# Side chains at the interface of a minibinder and a NadR/Ttd14 AAA domain

An arginine stood out in the target's binding site, holding acidic binder side chains right beside a patch of valine, proline and leucine. The target was a NadR/Ttd14 AAA domain-containing protein from Gammaproteobacteria, and its partner was a helical minibinder of 82 residues. Every structure and every statement about binding here came from prediction, not measurement.

Target sequence: MVKPVFLGVTGTHSTGKSTFCEALKVSLECKGICVATIPSFGKLAVQQGIPLLTQHTYDSTMWFIDRTLEAQRTAADSAEVILVDRPIIDAVAYWNAAVEHRGKPAPMHQVDAVKSLITSQLPGYTTIVATRLDSSIALGPGRDTNLPFRASVDSHLHQILSDFGIQHQMLVPDVRDALLDSLHTQILRKLEHL

Starting binder: PSDEELLKEGTRVLKEVYEYYDEDYKKEEDDDFWEWLYEYLEAIRVAAREYLGVSDEEFLKIVQTSDKEQLLDFLLEIARAG

Predicted starting complex, target first:
């Protein structure tokens, strides 16, 4: 059977991913397309006591990866387009940033396991959209005290994109509407071909 | 960080929530809020205890069982008391 169109939006926190995903969803649904959004798992992680941010562990990383992949599989049974706010590479970027923050390298078998998951799962995406940290954009309440970690996540995320040769388009404010229109057209064309 | 430092930080971030709050922010579901909450969780816990007398057990239960809207109502209550 033909698999759905997967579009991922990746990037460090507070860079506009969720609002972009929602705008694209509304645009596609106006054309009668069945769209699923993969939820971010931050709420569940906090409620279940999963270590986050600078405390991100290998087990935290695998927890996010497992939840994301399960949600993608479930959505694939019923949706034509799946919008993923934080593909699995986002959890890896937070892990890499946390490992760097703590100053101790991760065991090689954990690094290899994560690399294997990226290599096997990311080719399934039709499109990846990446955000970039822009320090001139105002943050919401109380987010200003860990800007070095946010910047570290941004750096590690873009390193992953480079290291694994992941093709992507950049979401920056001045091209947001043009990118939205382009992705809408690209997705419709892909669905017609299917 | 000490309880004094946590209380000072908790008071500061909760004042910022009070000043930034609007109904649209309250209803958005996003990881940014939950990651922010995680970052300041201990500071907010100390503020809840000191300003409202909320025990650590009660605080944990509130976090574990509330959605964003309910948590923001609680955070605003702490801010008003502080």
């Amino acid at each position: 059977m033909v698999k759905p169109v997967f579009l991922g939006v990746t990037g460090t926190h507070s860079t506009g991913k969720s609002t972009f995903c929602e705008a694209l969803k509304v645009s596609l649904e106006c054309k009668g397309i069945c769209v699923a959004t993969i939820p971010s798992f931050g709420k569940l992680a906090v409620q279940q006591g999963i270590p986050l941010l600078t405390q991100h562990t290998y087990d935290s990383t695998m927890w996010f990866i497992d939840r994301t992949l399960e949600a993608q599989r479930t959505a694939a049974d019923s949706a034509e387009v799946i919008l993923v706010d934080r593909p699995i590479i986002d959890a890896v970027a937070y892990w890499n940033a946390a490992v760097e923050h703590r100053g101790k390298p991760a065991p090689m078998h954990q690094v290899d396991a994560v690399k294997s998951l990226i290599t096997s799962q990311l080719p399934g995406y039709t499109t990846i959209v990446a955000t970039r940290l822009d320090s001139s954009i105002a943050l919401g309440p109380g987010r200003d005290t860990n800007l070095p970690f946010r910047a570290s996540v941004d750096s590690h995320l873009h390193q992953i994109l480079s290291d694994f040769g992941i093709q992507h388009q950049m979401l920056v404010p001045d091209v947001r509407d043009a990118l939205l229109d382009s992705l809408h057209t690209q997705i419709l064309r892909k669905l017609e071909h299917l | 960080p000490s309880d004094e430092e946590l209380l000072k930080e908790g008071t500061r971030v909760l004042k910022e929530v009070y000043e930034y709050y609007d109904e649209d922010y309250k209803k958005e579901e996003d990881d940014d809020f939950w990651e922010w909450l995680y970052e300041y969780l201990e500071a907010i816990r100390v503020a809840a205890r000191e300003y409202l007398g909320v025990s650590d057990e009660e605080f944990l239960k509130i976090v574990q069982t509330s959605d964003k809207e309910q948590l923001l109502d609680f955070l605003l209550e702490i801010a008003r008391a502080g």

The binder's second helix supplied most of the starting interface. Its Asp31 and Glu35 paired with that arginine, target Arg86, while its Trp34 and Tyr38 lay along the target stretch from Gly42 to Gln55. Each candidate carried one substitution and was compared with the working design, the best sequence up to that point.

## The second helix and the nonpolar patch

The first candidate, Y38T in the second helix, was predicted to weaken binding greatly. Tyr38 had rested against target Val46, Pro51, Leu52, Leu53 and Gln55, forming hydrogen bonds to the Leu52 backbone and to Gln55. With threonine, no reliable binding arrangement emerged. Threonine also has a hydroxyl, but probably holds it too near the backbone to reach the same partners.

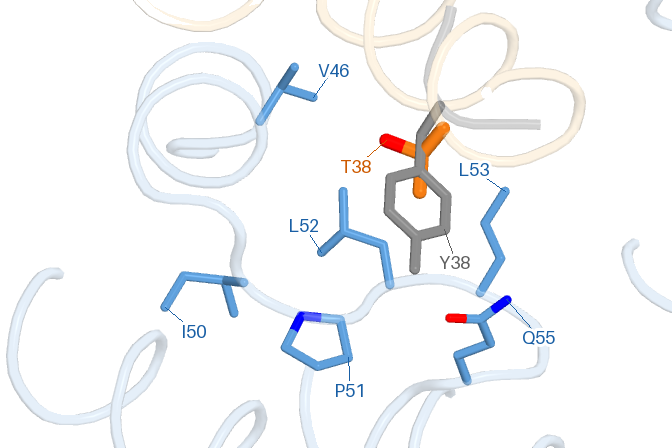
Y38T beside target Val46, Pro51, Leu52, Leu53 and Gln55, with the old side chain gray, the new one orange and target residues blue. Throughout, dashed lines are the polar contacts of just the one model drawn; the text counts only contacts that most of the models share.

With Y38L, predicted affinity fell sharply. Leucine might seem a natural match for a nonpolar patch, but it lacks both the broad ring and the hydroxyl of tyrosine. The binder could not be placed with confidence, so the cost of each loss remained unclear.

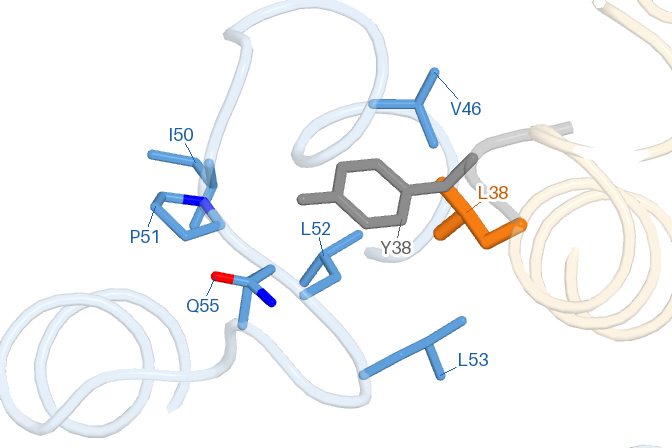
Y38L shown with target Val46, Pro51, Leu52, Leu53 and Gln55.

E35L, a turn earlier on the same helix, was predicted to strengthen binding. Glutamate had touched target Leu53 and formed a salt bridge with Arg86. Leucine gave up the bridge, kept Leu53 and added packing against target His13, while binder Tyr38 stopped packing on Gln55 but retained its hydrogen bond there. Burying a carboxylate means stripping away its water, a cost that the bridge may not have repaid in these partly nonpolar surroundings. This candidate became the working design.

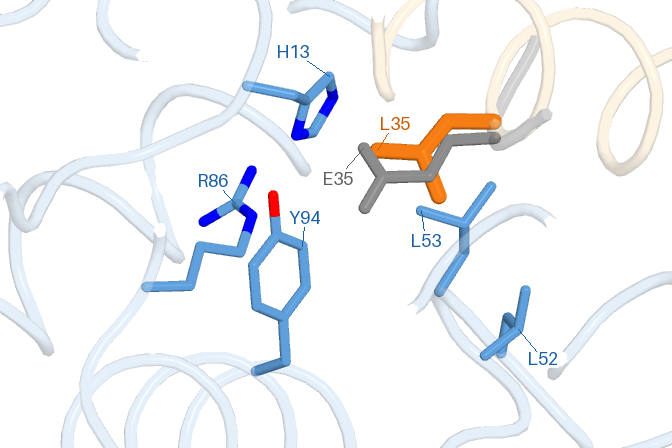
E35L among target His13, Leu52, Leu53, Arg86 and Tyr94.

L37F, also in the second helix, was predicted to be tolerated, with no clear gain. Leucine had only grazed target Val46, whereas the larger phenylalanine settled against it. Binder Glu29 gained contacts with target Gly16, Ser18 and Thr19, but binder Asp31 lost its hydrogen bond to the target's Gly42 backbone, and binder Trp36 left target Gly142. These changes may have offset one another, and Leu37 stayed.

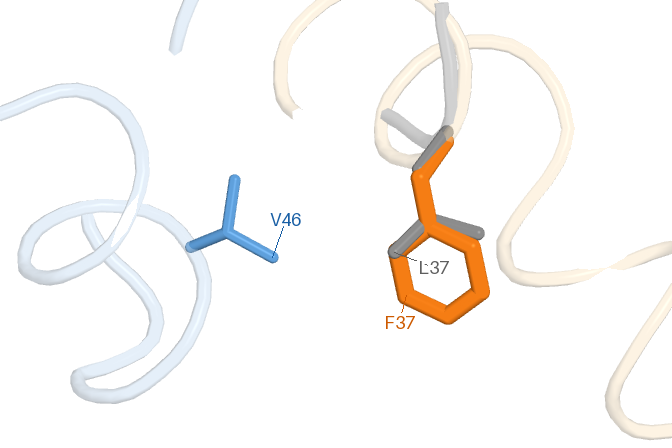
L37F next to target Val46.

Y38M was predicted to destabilize the complex severely. Methionine still reached target Val46 and Leu52, but lost Pro51, Leu53 and the tyrosine's hydrogen bonds. Farther away, the backbones of binder Val63 and Gln64 released target Gln47, and binder Glu16 came near the like charge of target Asp144. A flexible nonpolar chain apparently could not seat the binder as the ring had.

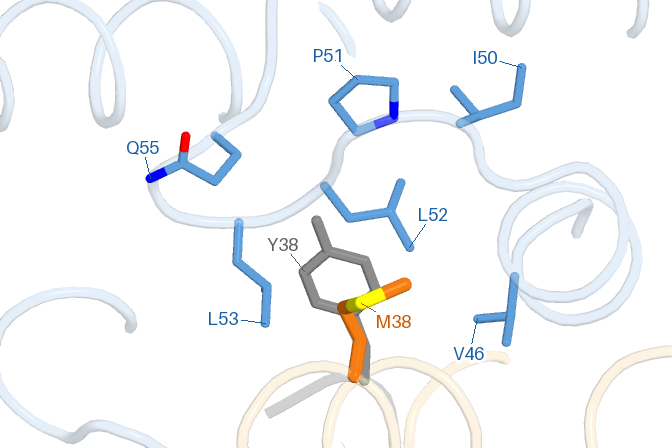
Y38M with target Val46, Pro51, Leu52, Leu53 and Gln55.

## The third helix and the loop after it

Predicted affinity dropped steeply with V63L, in the third helix. Val63 had hydrogen-bonded to target Gln47 through its backbone, which leucine could in principle also do, yet the candidate yielded no trustworthy pose. The contacts did not explain this. One possibility is that the longer side chain disturbed the binder's own helix packing.

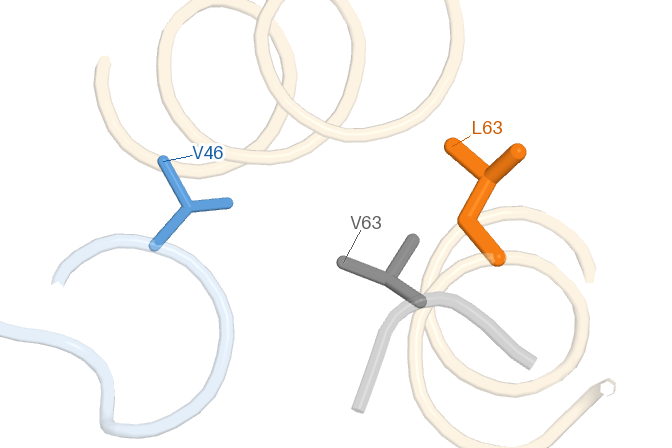
V63L near target Val46, with the variant laid onto the earlier design's pose.

D67L, in the following loop, was predicted to be highly damaging. Asp67 had made only glancing contact with target Lys43, and the leucine variant had no dependable placement. So light a contact hardly accounted for the loss. Aspartate often stabilizes turns and the starts of helices, so a structural role was plausible, though unproven.

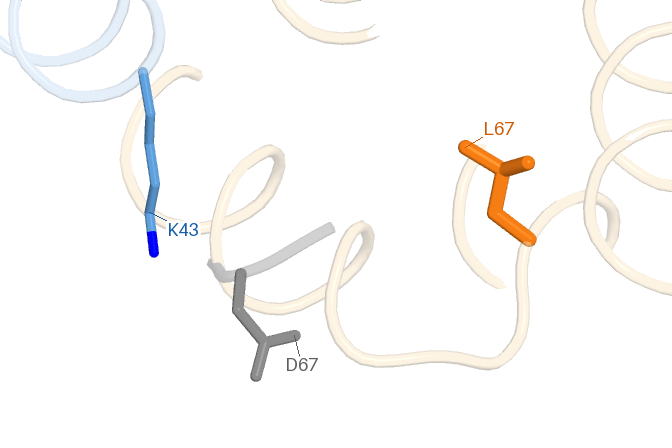
D67L near target Lys43, with the variant superimposed on the earlier design's pose.

## The first helix and the loop facing target Arg143

Y20S, in the first helix, left predicted affinity about the same. Tyrosine had covered target Gly140 and Pro141, while the much smaller serine kept only Pro141. Aromatic rings often stack well on proline, but this pairing seemed to contribute little. The substitution was not carried forward.

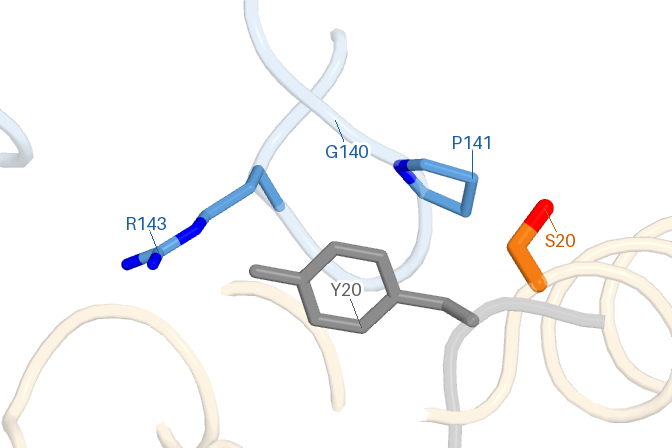
Y20S facing target Gly140, Pro141 and Arg143.

Y20K was predicted to be neutral for binding. Lysine lost the contact with target Gly140 and scarcely brushed Pro141. Since an aromatic, a small polar and a charged residue all fared alike, position 20 looked like a permissive part of the rim. The working design kept Tyr20.

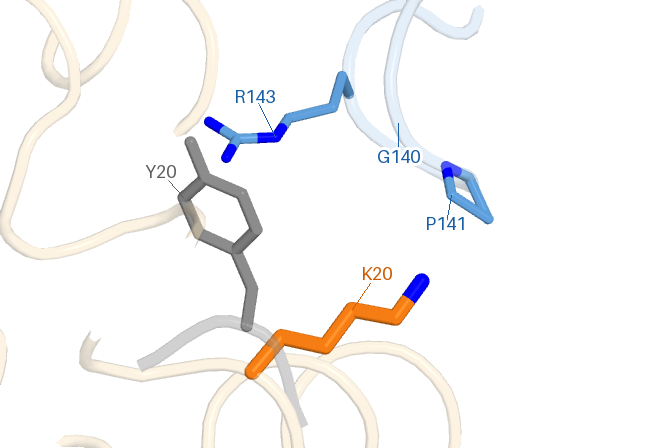
Y20K alongside target Gly140, Pro141 and Arg143.

With E28M, in the loop between the first and second helices, predicted affinity rose. Glutamate had formed a salt bridge with target Arg143, and methionine packed against that residue instead. Neighboring binder Glu29 gained packing on target Ser18 and hydrogen bonds to the backbone and side chain of Thr19, while binder Asp31 lost its bond to the target's Gly42 backbone. Arginine offers a sizable packing surface as well as a charge, so the benefit could have come from covering it, from Glu29's new contacts, or from both. Met28 joined Leu35 in the working design.

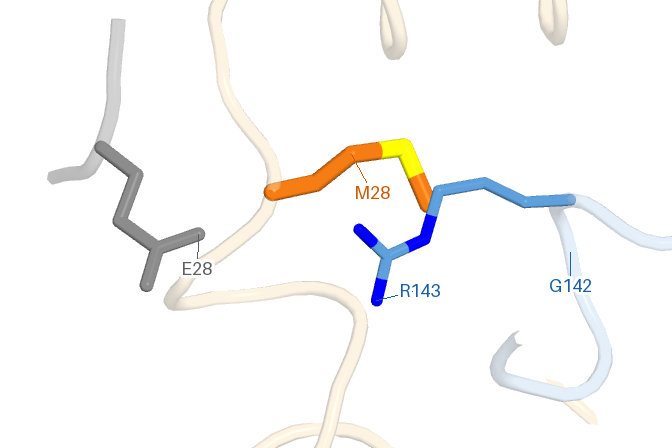
E28M by target Gly142 and Arg143, with the old binder laid onto the new pose.

## The central helix and its surroundings

Y38L, now made in the design carrying Leu35 and Met28, was predicted to weaken binding drastically. Of the tyrosine's target partners, leucine retained only Leu52, and it made no hydrogen bonds. Binder Asp31 also stopped packing on target Ser40, and binder Gln64 lost its bond to the backbone of target Gln47. A new contact between binder Tyr25 and target Pro141 evidently did not compensate. Gains elsewhere had not made the tyrosine dispensable.

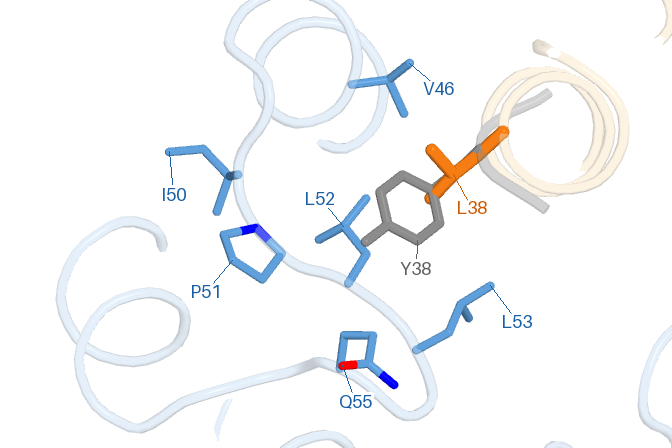
Y38L set against target Val46, Pro51, Leu52, Leu53 and Gln55.

D24L, in the first helix, made little difference to predicted affinity. Aspartate had lain against target Gly140 and Pro141 and formed a salt bridge with Arg143. Leucine preserved the packing without the bridge, which suggested that the charge pair was worth little, as is common where water competes for both partners. Asp24 was retained.

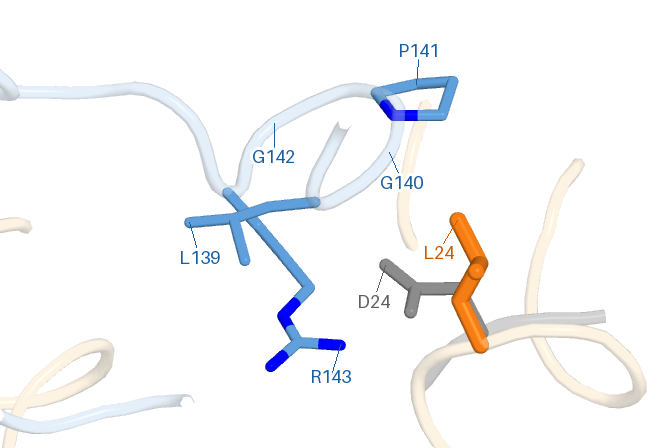
D24L beside the target loop from Leu139 to Arg143.

V54I, in the loop before the third helix, was predicted to be tolerated without benefit. Neither valine nor isoleucine made a lasting contact with the target. Both are nonpolar and branch close to the backbone, so the binder presumably absorbed the extra carbon easily. The working design was unchanged.

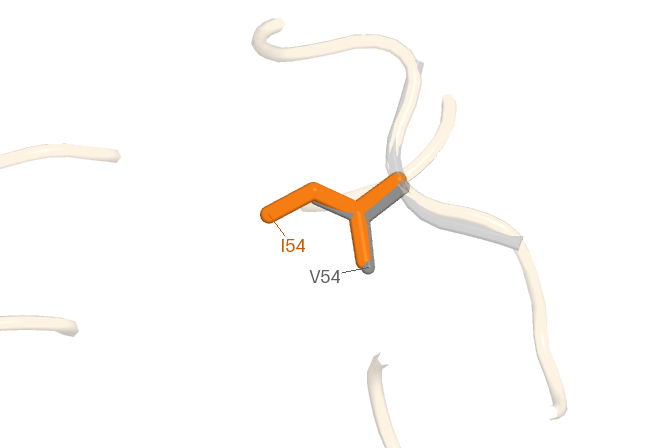
V54I, with no target residue close enough to be drawn.

Predicted affinity held roughly steady with D30G, at the start of the second helix. Aspartate had just skimmed target Lys43, and glycine made similarly faint contact with target Ser18 and Ser40. Target Gln47 lost its packing with binder Trp34 and its backbone hydrogen bond with binder Gln64, at no apparent net cost. Glycine tends to loosen helices, but that may have mattered less at a helix end. It was not adopted.

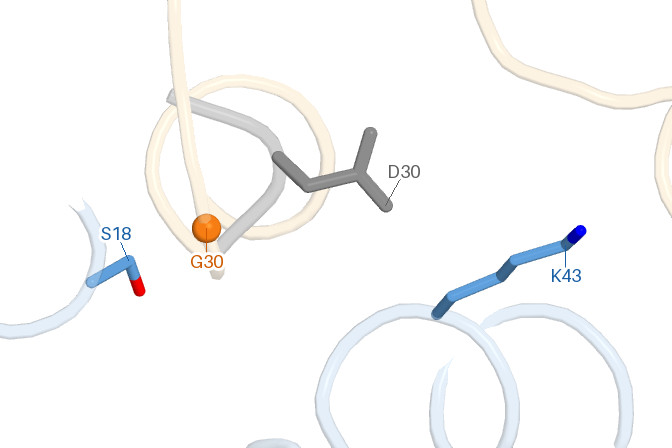
D30G shown with target Ser18 and Lys43.

D24M was predicted neither to stabilize nor to destabilize the complex appreciably. Methionine kept the contacts with target Gly140 and Pro141 and replaced the Arg143 salt bridge with packing. A similar exchange had been favorable at position 28, so covering this arginine did not seem to guarantee a gain. Aspartate again stayed in place.

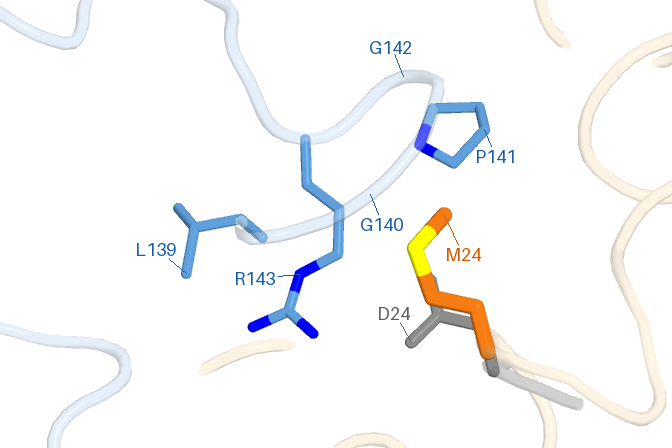
D24M along the target loop from Leu139 to Arg143.

Y38I brought a large fall in predicted affinity. Where tyrosine had spanned target Val46, Pro51, Leu52 and Leu53 and bonded to Gln55 and the Leu52 backbone, isoleucine gave no convincing model of the complex. Together with threonine, leucine and methionine, it suggested that this site needed the reach of a ring, a polar tip at that distance, or both. No candidate separated these features.

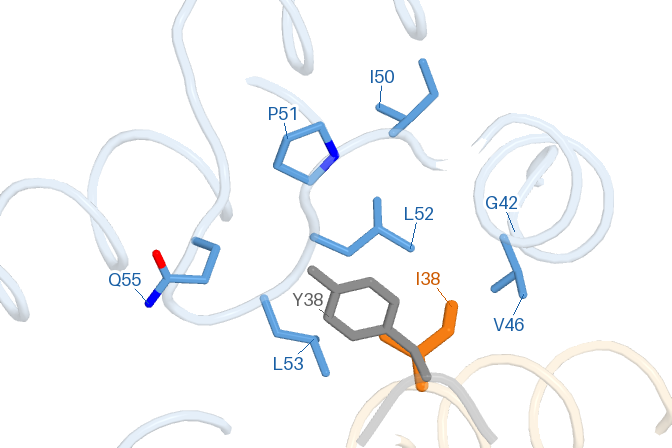
Y38I amid target Gly42, Val46, Pro51, Leu52, Leu53 and Gln55.

## The edge beside target Gly142

Y25G, near the end of the first helix, was predicted to weaken binding. Tyrosine had leaned on target Gly142, and glycine had no persistent target contact. Packing also disappeared between binder Glu29, Asp31 and Trp34 and target Ser18, Ser40 and Gln47, respectively. Replacing a bulky ring with the most flexible residue may have loosened the segment leading into the second helix. Tyr25 was kept.

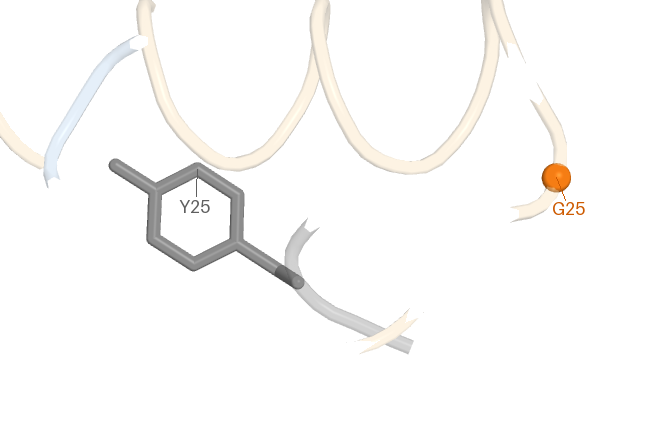
Y25G with the old binder laid onto the new pose and no target residue near enough to be drawn.

M28R, in the adjoining loop, left predicted binding essentially unchanged. Like methionine, arginine packed on target Arg143. It added a hydrogen bond to the backbone of target Pro141, but also brought positive charges together, and the effects may have canceled. Across glutamate, methionine and arginine, packing seemed a better guide at this position than charge complementarity. Met28 remained.

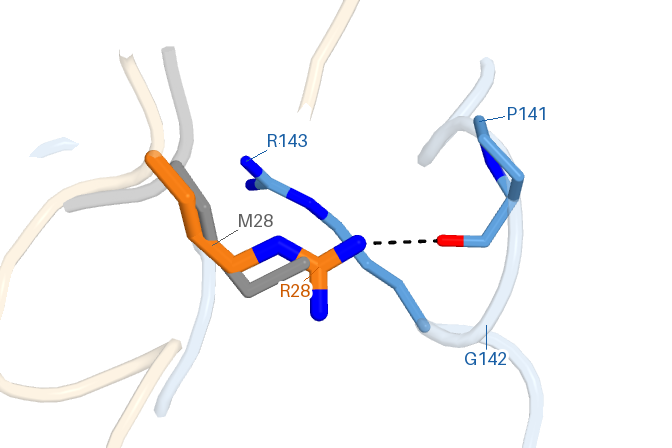
M28R next to target Pro141, Gly142 and Arg143.

## The whole interface

The best design overall carried E35L and E28M. It was predicted to bind far more strongly than the starting binder, and its interface was modelled with confidence.

Final binder: PSDEELLKEGTRVLKEVYEYYDEDYKKMEDDDFWLWLYEYLEAIRVAAREYLGVSDEEFLKIVQTSDKEQLLDFLLEIARAG

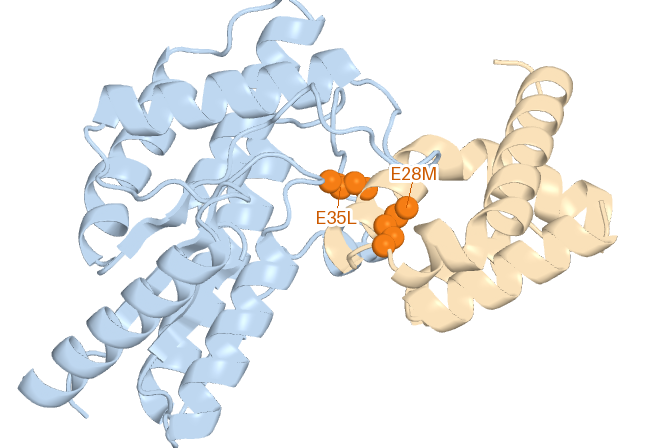
The final complex, with the target pale blue, the binder pale orange and the side chains changed by E28M and E35L as orange spheres.

For this target, the predictions favored a second helix anchored by tyrosine at position 38, lying across target Val46, Pro51, Leu52 and Leu53 and hydrogen-bonding to Gln55 and the Leu52 backbone. They preferred nonpolar leucine to glutamate at position 35, against target His13 and Leu53. At position 28 they favored a long side chain able to pack on target Arg143, whether methionine or arginine.

The modelled interface also kept a polar side. Binder Asp31 paired with target Lys17 and Arg86, binder Asp32 and Glu29 bonded to target Ser14 and Thr19, respectively, and the backbone around the end of the third helix held target Gln47. Binder Trp34 covered the target helix bearing Val46. The side chains at positions 29, 31, 32 and 34 were never varied, so their importance rested on the structures alone.

The predictions argued against smaller or aliphatic replacements for Tyr38, against glycine at position 25, and against leucine at positions 63 and 67, where sparse side-chain contact with the target did not mean freedom to substitute. Binder positions 20, 24, 30, 37 and 54 accepted the substitutions tried, but none offered a clear predicted gain.